The target is 30S ribosomal protein S1 from Gammaproteobacteria, possibly only a portion of it: MPASRLDPRRVPNLDEFVGQQVLAKIIEFHRRKGRVILSRRAVLEEGQKKAREAFLKSLEPGQVVEGTVVEVTDFGVFVNLGPVDGLVHRSEITWGRFKHRREVIQKGQKVKAQVLSVDPEKERVNLSIKALIPDPWTTVAEKYPVGTRVRGKVVGLTQFGAFVEVEPGLEGLIHISELSWTKRPKHPSEVVK

The starting binder is an antibody Fv: VH: EVQLVQSGAELKKPGESLKISCKASGYSFTEYLIVWVRQMPGEGLEWMGSIDPYDSDTRYSLSFEGRVTFSVDKSTTTAYLQWSSLKVSDSAIYYCARGAGWGSGGRGFDPWGQGTLVTVSS VL: DIVMTQSPSSLSASVGDRVTITCRASQSIEDDLNWYQQKPGKAPKVLIYAADKRPSGIPSRFSGSGSGSHFTLTISSLQPEDFATYYCQENYDGMTKTFGQGTKVEIK

In silico complex, binder last:
Amino acid sequence: MPASRLDPRRVPNLDEFVGQQVLAKIIEFHRRKGRVILSRRAVLEEGQKKAREAFLKSLEPGQVVEGTVVEVTDFGVFVNLGPVDGLVHRSEITWGRFKHRREVIQKGQKVKAQVLSVDPEKERVNLSIKALIPDPWTTVAEKYPVGTRVRGKVVGLTQFGAFVEVEPGLEGLIHISELSWTKRPKHPSEVVK
Amino acid sequence: EVQLVQSGAELKKPGESLKISCKASGYSFTEYLIVWVRQMPGEGLEWMGSIDPYDSDTRYSLSFEGRVTFSVDKSTTTAYLQWSSLKVSDSAIYYCARGAGWGSGGRGFDPWGQGTLVTVSS
Amino acid sequence: DIVMTQSPSSLSASVGDRVTITCRASQSIEDDLNWYQQKPGKAPKVLIYAADKRPSGIPSRFSGSGSGSHFTLTISSLQPEDFATYYCQENYDGMTKTFGQGTKVEIK
């Protein structure tokens, strides 16, 4: 068996394998010489494929899984689930806005996500992180009854007022007439910075 | 093969509206972002923003937010860049390109459309 | 926003020369840097991604190096078809993707 077929990792000393029992796949017969050609690498690759297929069959929409972030892109976040990677689409990360990946999700971070769909043929899993976080508008009246004082971050200025993010996915508007009680500004930037 | 084919050159006057197109073929349109890049005459490349054909989610560069609109038509696998009121300063070449998607998030924009020359003059 | 600064803005070189172009980011972008080549009248083409990775079909005379905030594109032996403008681009995730101002490589 060629050395490259013993272990996908490089093995510097083949003597370490003498006396070990290994599982290998027959890949060729040399009947005239009474030999067979074996590959341990082919067995390992077949096992990885079967593990992916079994894992994908076990997943159902609505199921909560845990994984490790392996790549953060403009399209979304790729999460290793074990045998396969799943995608948290950029619209499924959080209810709120974000500017940079380091403000929300980083490579190497462990995350929990809900399975949205599985495509076994393409070996793809769609995930959502925000599905595990209640929609802030579902509970807005309980959290913020009329008359409640709130703190928030100014996230936008328009000719009509200032948008304030109270929590991710929940924004309020401070109308321009409410930004200065001593005079009427033309633009929110005259009062809020 | 994977291709982006843009609509032809445009000659417009200030104040006119314009919608230019970018037809995608050879790949699953909803699995990758479409990005828009401006190049003013004699200048470098300028990222304008992106749209996800899957849900029409848009992200604009601060320089372009409120100045242009991105849209898609999934049935024709076409992306659009649109102005409601052109200015002379909008004269440039506009490129579409395929951005991040399944399995290609870190590989840059590939492919690019051939570019659409927009000339706005009085 | 991340500012990308290329150096030099232009250079003149002969066929066979070694050419080096640098790109500096205003903050660390890890290895999230791409290089593009653009010939006159043509769309840009990806030359290098992830700082040092070469797509299939790109000649081995093109190489990238660097990480963090300082990056280099090297053309080991300039060919006639390499006279073009070269752009770096940060691919650090977020709401913006900034290009460098470009480096024009001209025939001497």
């Amino acid at each position: 068996m060629p050395a490259s077929r013993l272990d996908p990792r490089r093995v510097p000393n083949l003597d370490e394998f003498v006396g070990q029992q290994v599982l290998a796949k027959i890949i060729e017969f040399h009947r005239r010489k009474g030999r067979v050609i074996l590959s341990r690498r082919a067995v390992l690759e077949e096992g990885q494929k079967k593990a992916r297929e079994a894992f994908l069959k076990s997943l159902e929409p609505g199921q909560v899984v845990e994984g490790t972030v392996v790549e953060v892109t403009d399209f979304g976040v790729f999460v290793n689930l074990g045998p396969v990677d799943g995608l948290v689409h950029r619209s499924e990360i959080t209810w709120g806005r974000f500017k940079h990946r380091r403000e929300v999700i980083q490579k190497g971070q462990k995350v929990k996500a809900q399975v949205l769909s599985v495509d076994p043929e393409k070996e793809r899993v769609n995930l959502s992180i925000k599905a595990l976080i209640p929609d802030p508008w579902t509970t807005v009246a309980e959290k913020y009854p009329v008359g409640t004082r709130v703190r928030g971050k100014v996230v936008g200025l328009t000719q009509f007022g200032a948008f304030v993010e109270v929590e991710p996915g929940l924004e309020g508007l401070i109308h321009i007439s409410e930004l200065s009680w001593t005079k009427r500004p033309k633009h929110p930037s005259e009062v809020v910075k | 093969e994977v291709q982006l084919v843009q609509s032809g050159a445009e000659l417009k006057k200030p104040g006119e509206s314009l919608k230019i197109s970018c037809k995608a073929s050879g790949y699953s349109f909803t699995e990758y972002l479409i990005v828009w890049v401006r190049q003013m005459p004699g200048e470098g490349l300028e990222w304008m923003g992106s749209i996800d054909p899957y849900d029409s989610d848009t992200r604009y560069s601060l320089s372009f937010e409120g100045r242009v609109t991105f849209s898609v038509d999934k049935s024709t696998t076409t992306a659009y860049l649109q102005w409601s009121s052109l200015k002379v300063s909008d004269s440039a070449i506009y490129y579409c390109a395929r951005g991040a998607g399944w399995g290609s998030g870190g590989r840059g924009f590939d492919p690019w459309g051939q570019g659409t020359l927009v000339t706005v003059s009085s | 926003d991340i500012v990308m600064t290329q150096s030099p803005s232009s250079l003149s070189a002969s066929v066979g020369d070694r050419v080096t172009i640098t790109c500096r980011a205003s903050q660390s972008i890890e290895d999230d840097l791409n290089w593009y080549q653009q010939k006159p009248g043509k769309a840009p083409k990806v030359l290098i991604y992830a700082a040092d990775k070469r797509p299939s079909g790109i000649p081995s005379r093109f190489s990238g190096s660097g990480s963090g905030s300082h990056f280099t594109l090297t053309i080991s032996s300039l060919q006639p078809e390499d006279f073009a403008t070269y752009y770096c681009q940060e691919n650090y995730d977020g709401m913006t993707k900034t290009f460098g101002q470009g480096t024009k490589v001209e025939i001497k």

Binder residues are marked HC (heavy chain) or LC (light chain) and numbered sequentially along each chain; unmarked residues are the target's. The site combines a hydrophobic patch (F75, F78, L87), acidic E71 and D74, and many basic groups: R90 and K122 in loops, R124 on a strand, R101 and R102 in a helix. Initially, HC W102 covers the patch, HC D52 and HC D57 engage H89 and R90, and the light chain reaches R101.

All structures and binding effects here, however plausible, are computed predictions rather than measurements. Each round mutates the parent, the best design so far.

Round 1 pairs HC E31D with LC D32S. The old glutamate forms salt bridges with K122 and R124, the old aspartate with R101. The pair leaves the Fv a stronger predicted binder and is carried forward. HC D31 bridges only R124, LC S32 makes no lasting contact, and HC D57 gains packing against H89. With salt bridges lost, the contacts do not readily explain the gain.

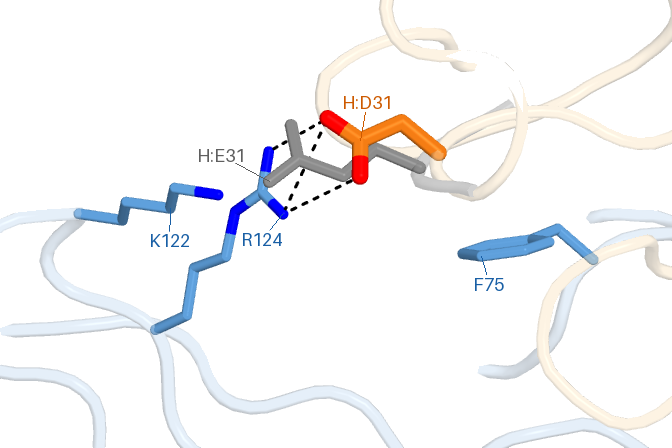
HC E31D near F75, K122 and R124, with the old side chain gray, the new one orange and target residues blue. Dashes in these pictures mark polar contacts in a single prediction; only those that persist from model to model count as bonds in the text.

Round 2 combines HC D57T, HC T58I and HC A100G. HC D57 touches H89 and holds R90 by a salt bridge and a backbone hydrogen bond; HC T58 grazes R90, and HC A100 grazes T73, D74 and F75. When these mutations enter the parent, predicted binding is weakened, so they are dropped. HC T57 keeps only the backbone bond, and HC R59 loses its hydrogen bond to the R90 backbone. Giving up charge pairing without gaining packing may be the cost.

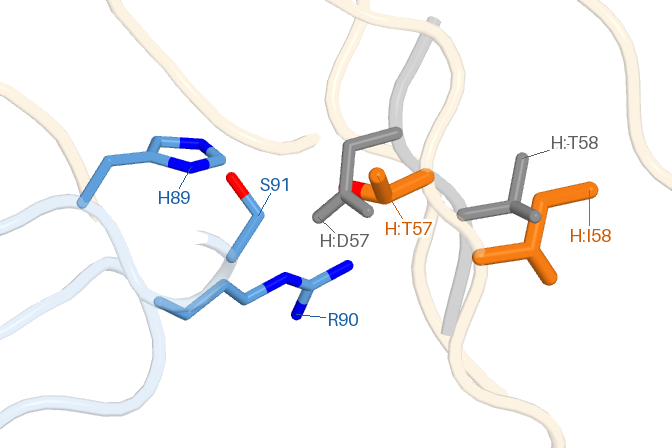
HC D57T and HC T58I beside H89, R90 and S91.

Round 3 tries HC D57R, LC S32G and LC Y92F. HC D57 pairs with R90, LC S32 has no regular partner, and LC Y92 rests against R102. The set is predicted to be strongly unfavorable for binding and is discarded. No reliable complex emerges, so new contacts are unknown, though repulsion between the new arginine and R90 is plausible.

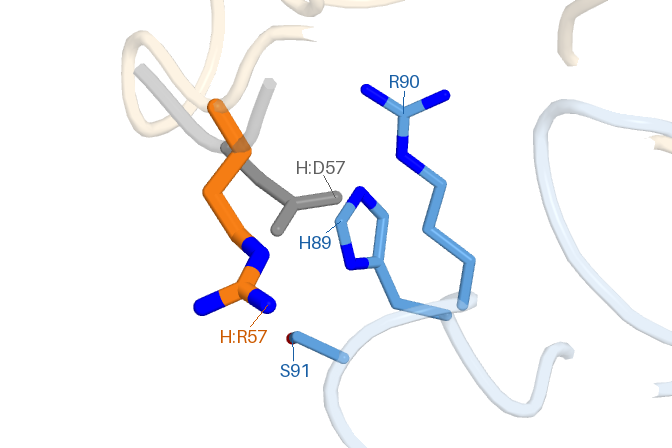
HC D57R with H89, R90 and S91.

Round 4 makes HC G105T, at a glycine that brushes E71 and T73. This leaves the Fv about as good a binder in the prediction, and the parent stays. The threonine merely skims E71, and HC D57 loses its H89 packing. The position seems to have room for a small side chain but little use for it.

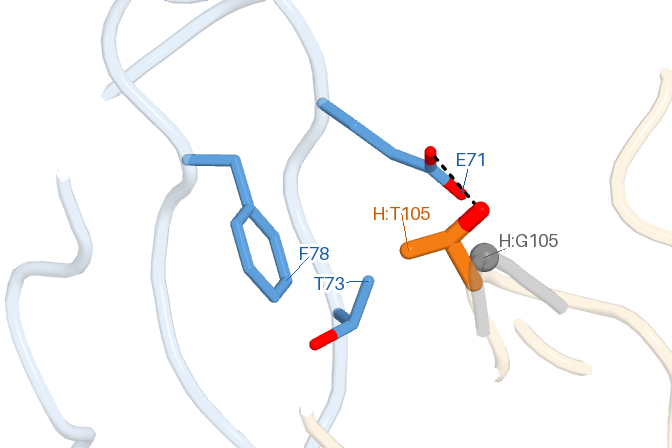
HC G105T near E71, T73 and F78.

Round 5 makes HC D57Y, replacing the aspartate that contacts H89 and R90. With tyrosine introduced, modelled binding is improved, giving a new parent. The binder shifts: HC Y57 lies against R90, HC D52 picks up an R90 salt bridge and F75 packing, and HC Y54 meets H89. HC L33 and HC S50 let go of R90. A ring can cover an arginine's flat guanidinium group, so the likely benefit is broader packing while another acid supplies the countercharge.

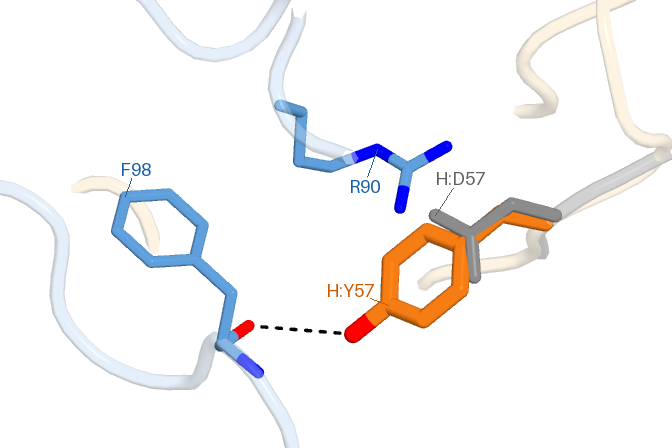
HC D57Y with R90 and F98, the old binder laid onto the new pose.

Round 6 combines HC T30A, HC D31N and HC D55E. The threonine grazes F75, while the aspartates bridge R124 and R90, respectively. The combination is computed to be highly unfavorable and is dropped. The binder can no longer be placed with confidence. Neutralizing one arginine's partner and lengthening the other's could disrupt both bridges, but their effects cannot be separated.

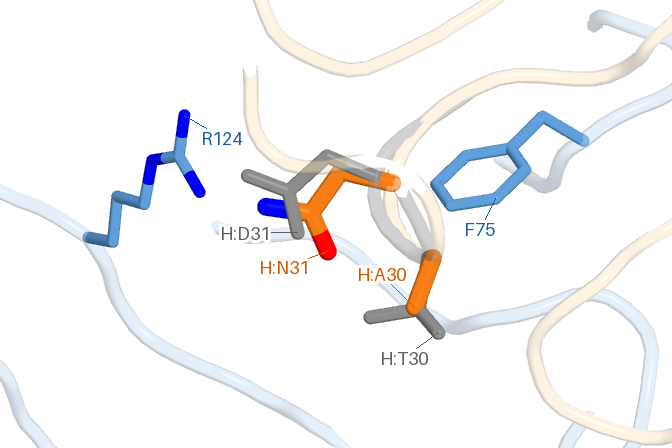
HC D31N and HC T30A near F75 and R124, the variant laid onto the parent's pose.

Round 7 pairs HC L33A with HC G101A. The leucine sits against D74 and F75, and the glycine lightly touches F75 and F78. The pair leaves a far weaker predicted binder, and the parent stands. With no dependable structure, we can only infer that trimming the leucine opens a gap, or that the added methyl crowds the loop beside HC W102.

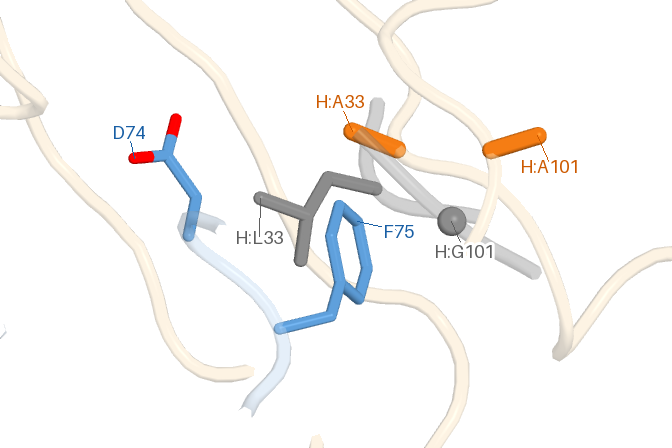
HC L33A and HC G101A beside D74 and F75.

Round 8 makes HC G101T and HC W102H. Next to that same glycine, the tryptophan spans F75, F78, L87, R124 and N126. When both enter the parent, predicted binding is greatly weakened, and neither is kept. The binding geometry is again uncertain. Histidine, smaller and more polar, probably covers the hydrophobic patch poorly, though losing the glycine may also matter.

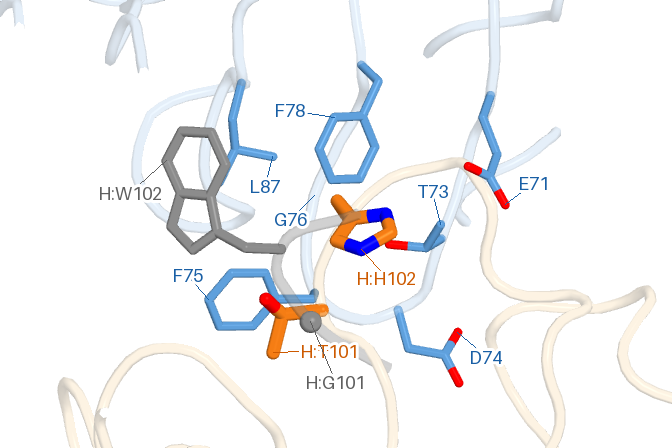
HC W102H and HC G101T with target residues including F75, F78 and L87.

Round 9 tests HC Y57W, exchanging the ring that lies on R90. The mutation is roughly neutral for predicted binding, so tyrosine stays. Tryptophan also rests on R90, and LC K97 no longer sits near the like-charged R101. Either aromatic face apparently serves.

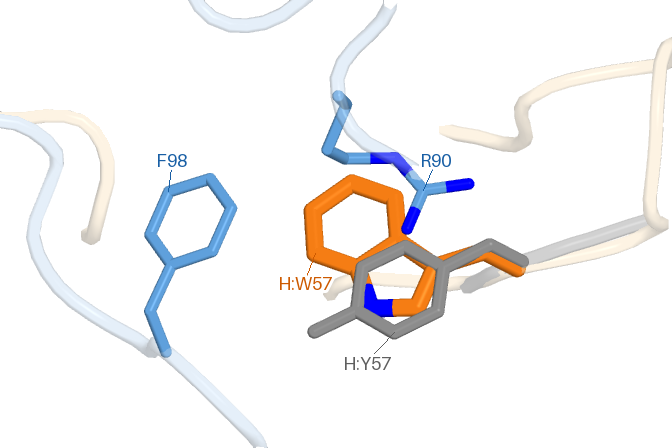
HC Y57W beside R90 and F98.

Round 10 pairs HC L33S with LC G94E. The leucine contacts D74 and F75; the glycine skims D74 and R101. These leave the Fv a weaker binder in the model and are dropped. LC E94 gains packing on F98, H100 and R101, plus a salt bridge and hydrogen bond to R101. However, HC S33 scarcely reaches F75, and HC R59 approaches the like-charged R90. Lost hydrophobic packing may outweigh the new contacts.

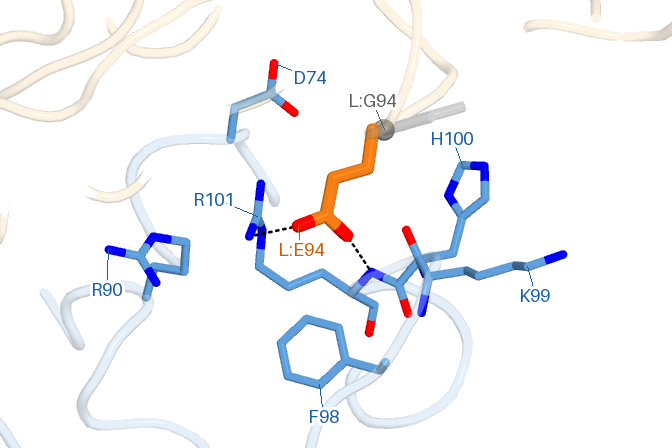
LC G94E with target residues including F98, H100 and R101.

Round 11 combines HC L33V, HC Y57N and HC G105L. The old leucine meets D74 and F75, the tyrosine covers R90, and the glycine brushes E71 and T73. Introducing the trio weakens expected binding, so the parent remains. HC V33 and HC N57 keep those partners, and HC L105 reaches E71 and F78, but HC D52 loses its R90 bridge and LC Y92 releases R102. Those losses, or the missing ring, could be responsible.

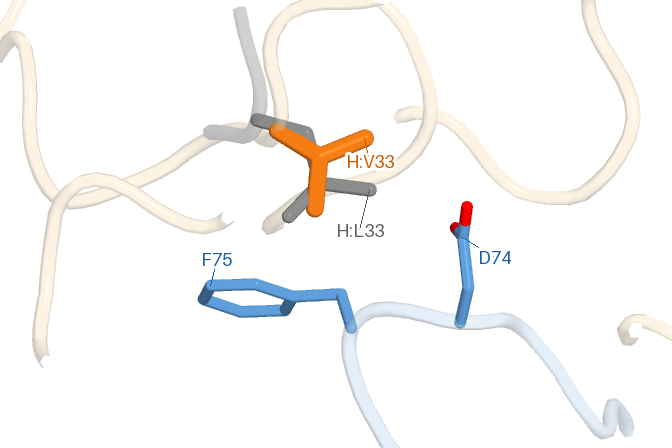
HC L33V next to D74 and F75.

Round 12 makes LC M95I, where methionine leans on K99 and H100. The swap is predicted to be essentially neutral and is not adopted. Isoleucine touches the same residues, suggesting that this contact tolerates different hydrophobic shapes.

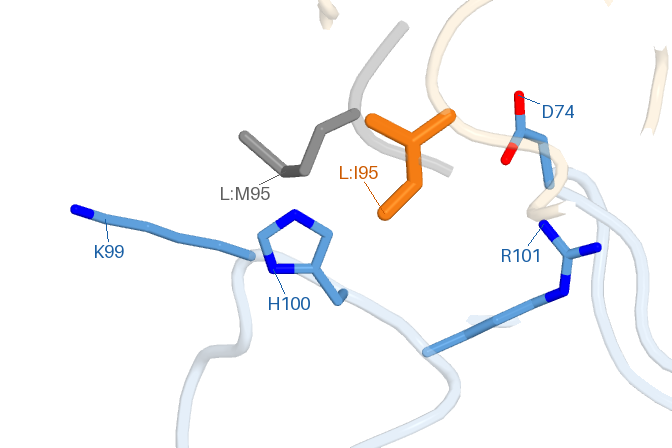
LC M95I near D74, K99, H100 and R101.

Round 13 combines HC A100P, LC Y92D and LC G94S. The tyrosine lies against R102 and makes backbone hydrogen bonds with R101 and R102; the alanine and glycine make glancing contacts around D74. The set leaves a weaker predicted binder and is discarded. LC D92 forms a salt bridge with R102, HC P100 stays marginal, and LC S94 loses touch. The new charge pair may not repay the tyrosine's packing and hydrogen bonds.

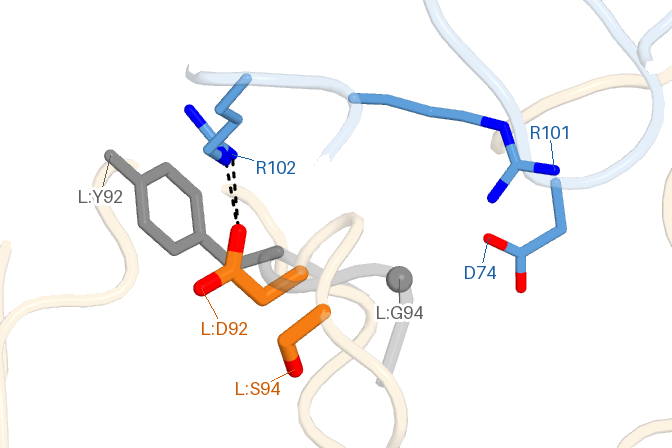
LC Y92D and LC G94S with D74, R101 and R102.

Round 14 makes HC Y54Q, HC G108S and LC D93E. The tyrosine contacts H89, the glycine has no steady partner, and the aspartate just reaches H100 and R101. When these are introduced, computed binding is improved, and the variant becomes the parent. HC Q54 retains H89, while HC S108 stays off the target. LC E93 settles against V72 through D74 and H100 through R102, forming a salt bridge with R101 and hydrogen bonds to the R101 and R102 backbone. HC R107 also gains a bridge to E71. Glutamate's extra reach is a plausible cause, despite nearby acidic D74, but no variant isolates it.

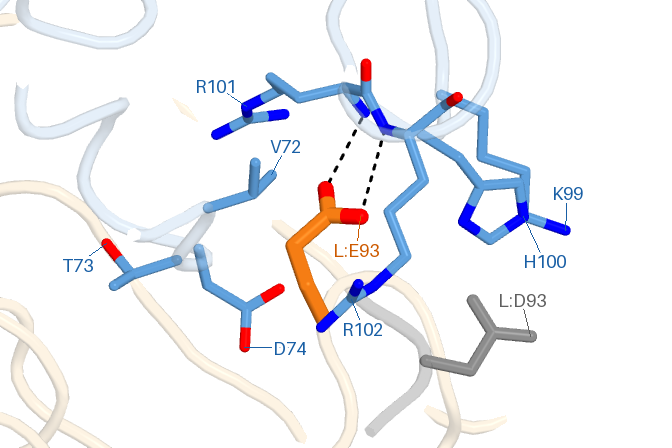
LC D93E with target residues including D74, H100, R101 and R102, the old binder laid onto the new pose.

Round 15 combines HC D31V, HC A100V and LC Y92D. The old residues bridge R124, touch D74 and lie against R102, respectively. The combination is predicted to be very unfavorable and is dropped. HC V31 only grazes F75 and R124, HC V100 meets T73 and F75, and LC D92 again trades packing for an R102 bridge. LC G94 loses its backbone bond to H100. Losing the R124 bridge may compound the loss of the tyrosine.

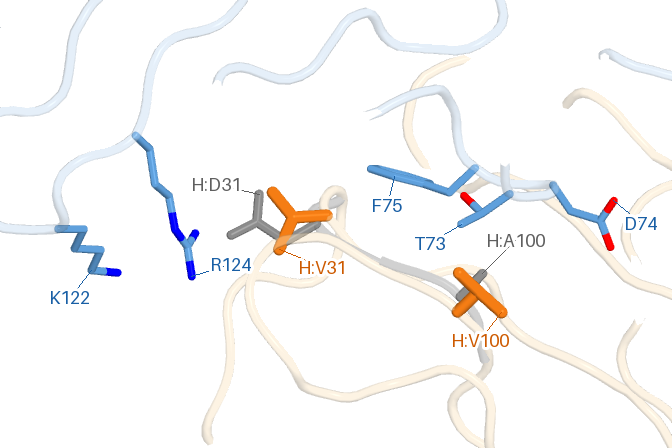
HC A100V and HC D31V with T73, D74, F75, K122 and R124.

The best design comes from round 14 and is predicted to bind far better than the start, with a confidently modelled interface. It carries HC E31D, HC Y54Q, HC D57Y, HC G108S, LC D32S and LC D93E: VH: EVQLVQSGAELKKPGESLKISCKASGYSFTDYLIVWVRQMPGEGLEWMGSIDPQDSYTRYSLSFEGRVTFSVDKSTTTAYLQWSSLKVSDSAIYYCARGAGWGSGGRSFDPWGQGTLVTVSS VL: DIVMTQSPSSLSASVGDRVTITCRASQSIEDSLNWYQQKPGKAPKVLIYAADKRPSGIPSRFSGSGSGSHFTLTISSLQPEDFATYYCQENYEGMTKTFGQGTKVEIK

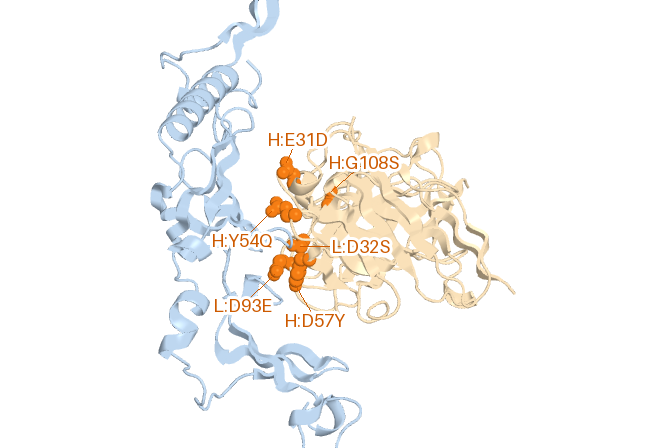
The whole final complex, with the target pale blue, the binder pale orange and side chains differing from the start as orange spheres.

Against this target, the predictions favor a hydrophobic center surrounded by complementary charges. A large aromatic at HC 102 covers F75, F78 and L87, supported by leucine at HC 33 and glycine at HC 101. Acids meet the arginines: HC D31 for R124, HC D52 and HC D55 for R90, LC E93 for R101 and LC E30 for R102. Basic HC R59, LC K97 and HC R107 answer D74 and E71. Rings suit the arginines too, with tyrosine or tryptophan at HC 57 and tyrosine at LC 92, while LC 95 and HC 105 tolerate modest changes.

The predictions disfavor shrinking HC L33 or HC W102, removing the acid at HC 31, placing arginine at HC 57, and trading the LC 92 ring for aspartate. Each of these cautions rests on mutations made together, so each remains an inference.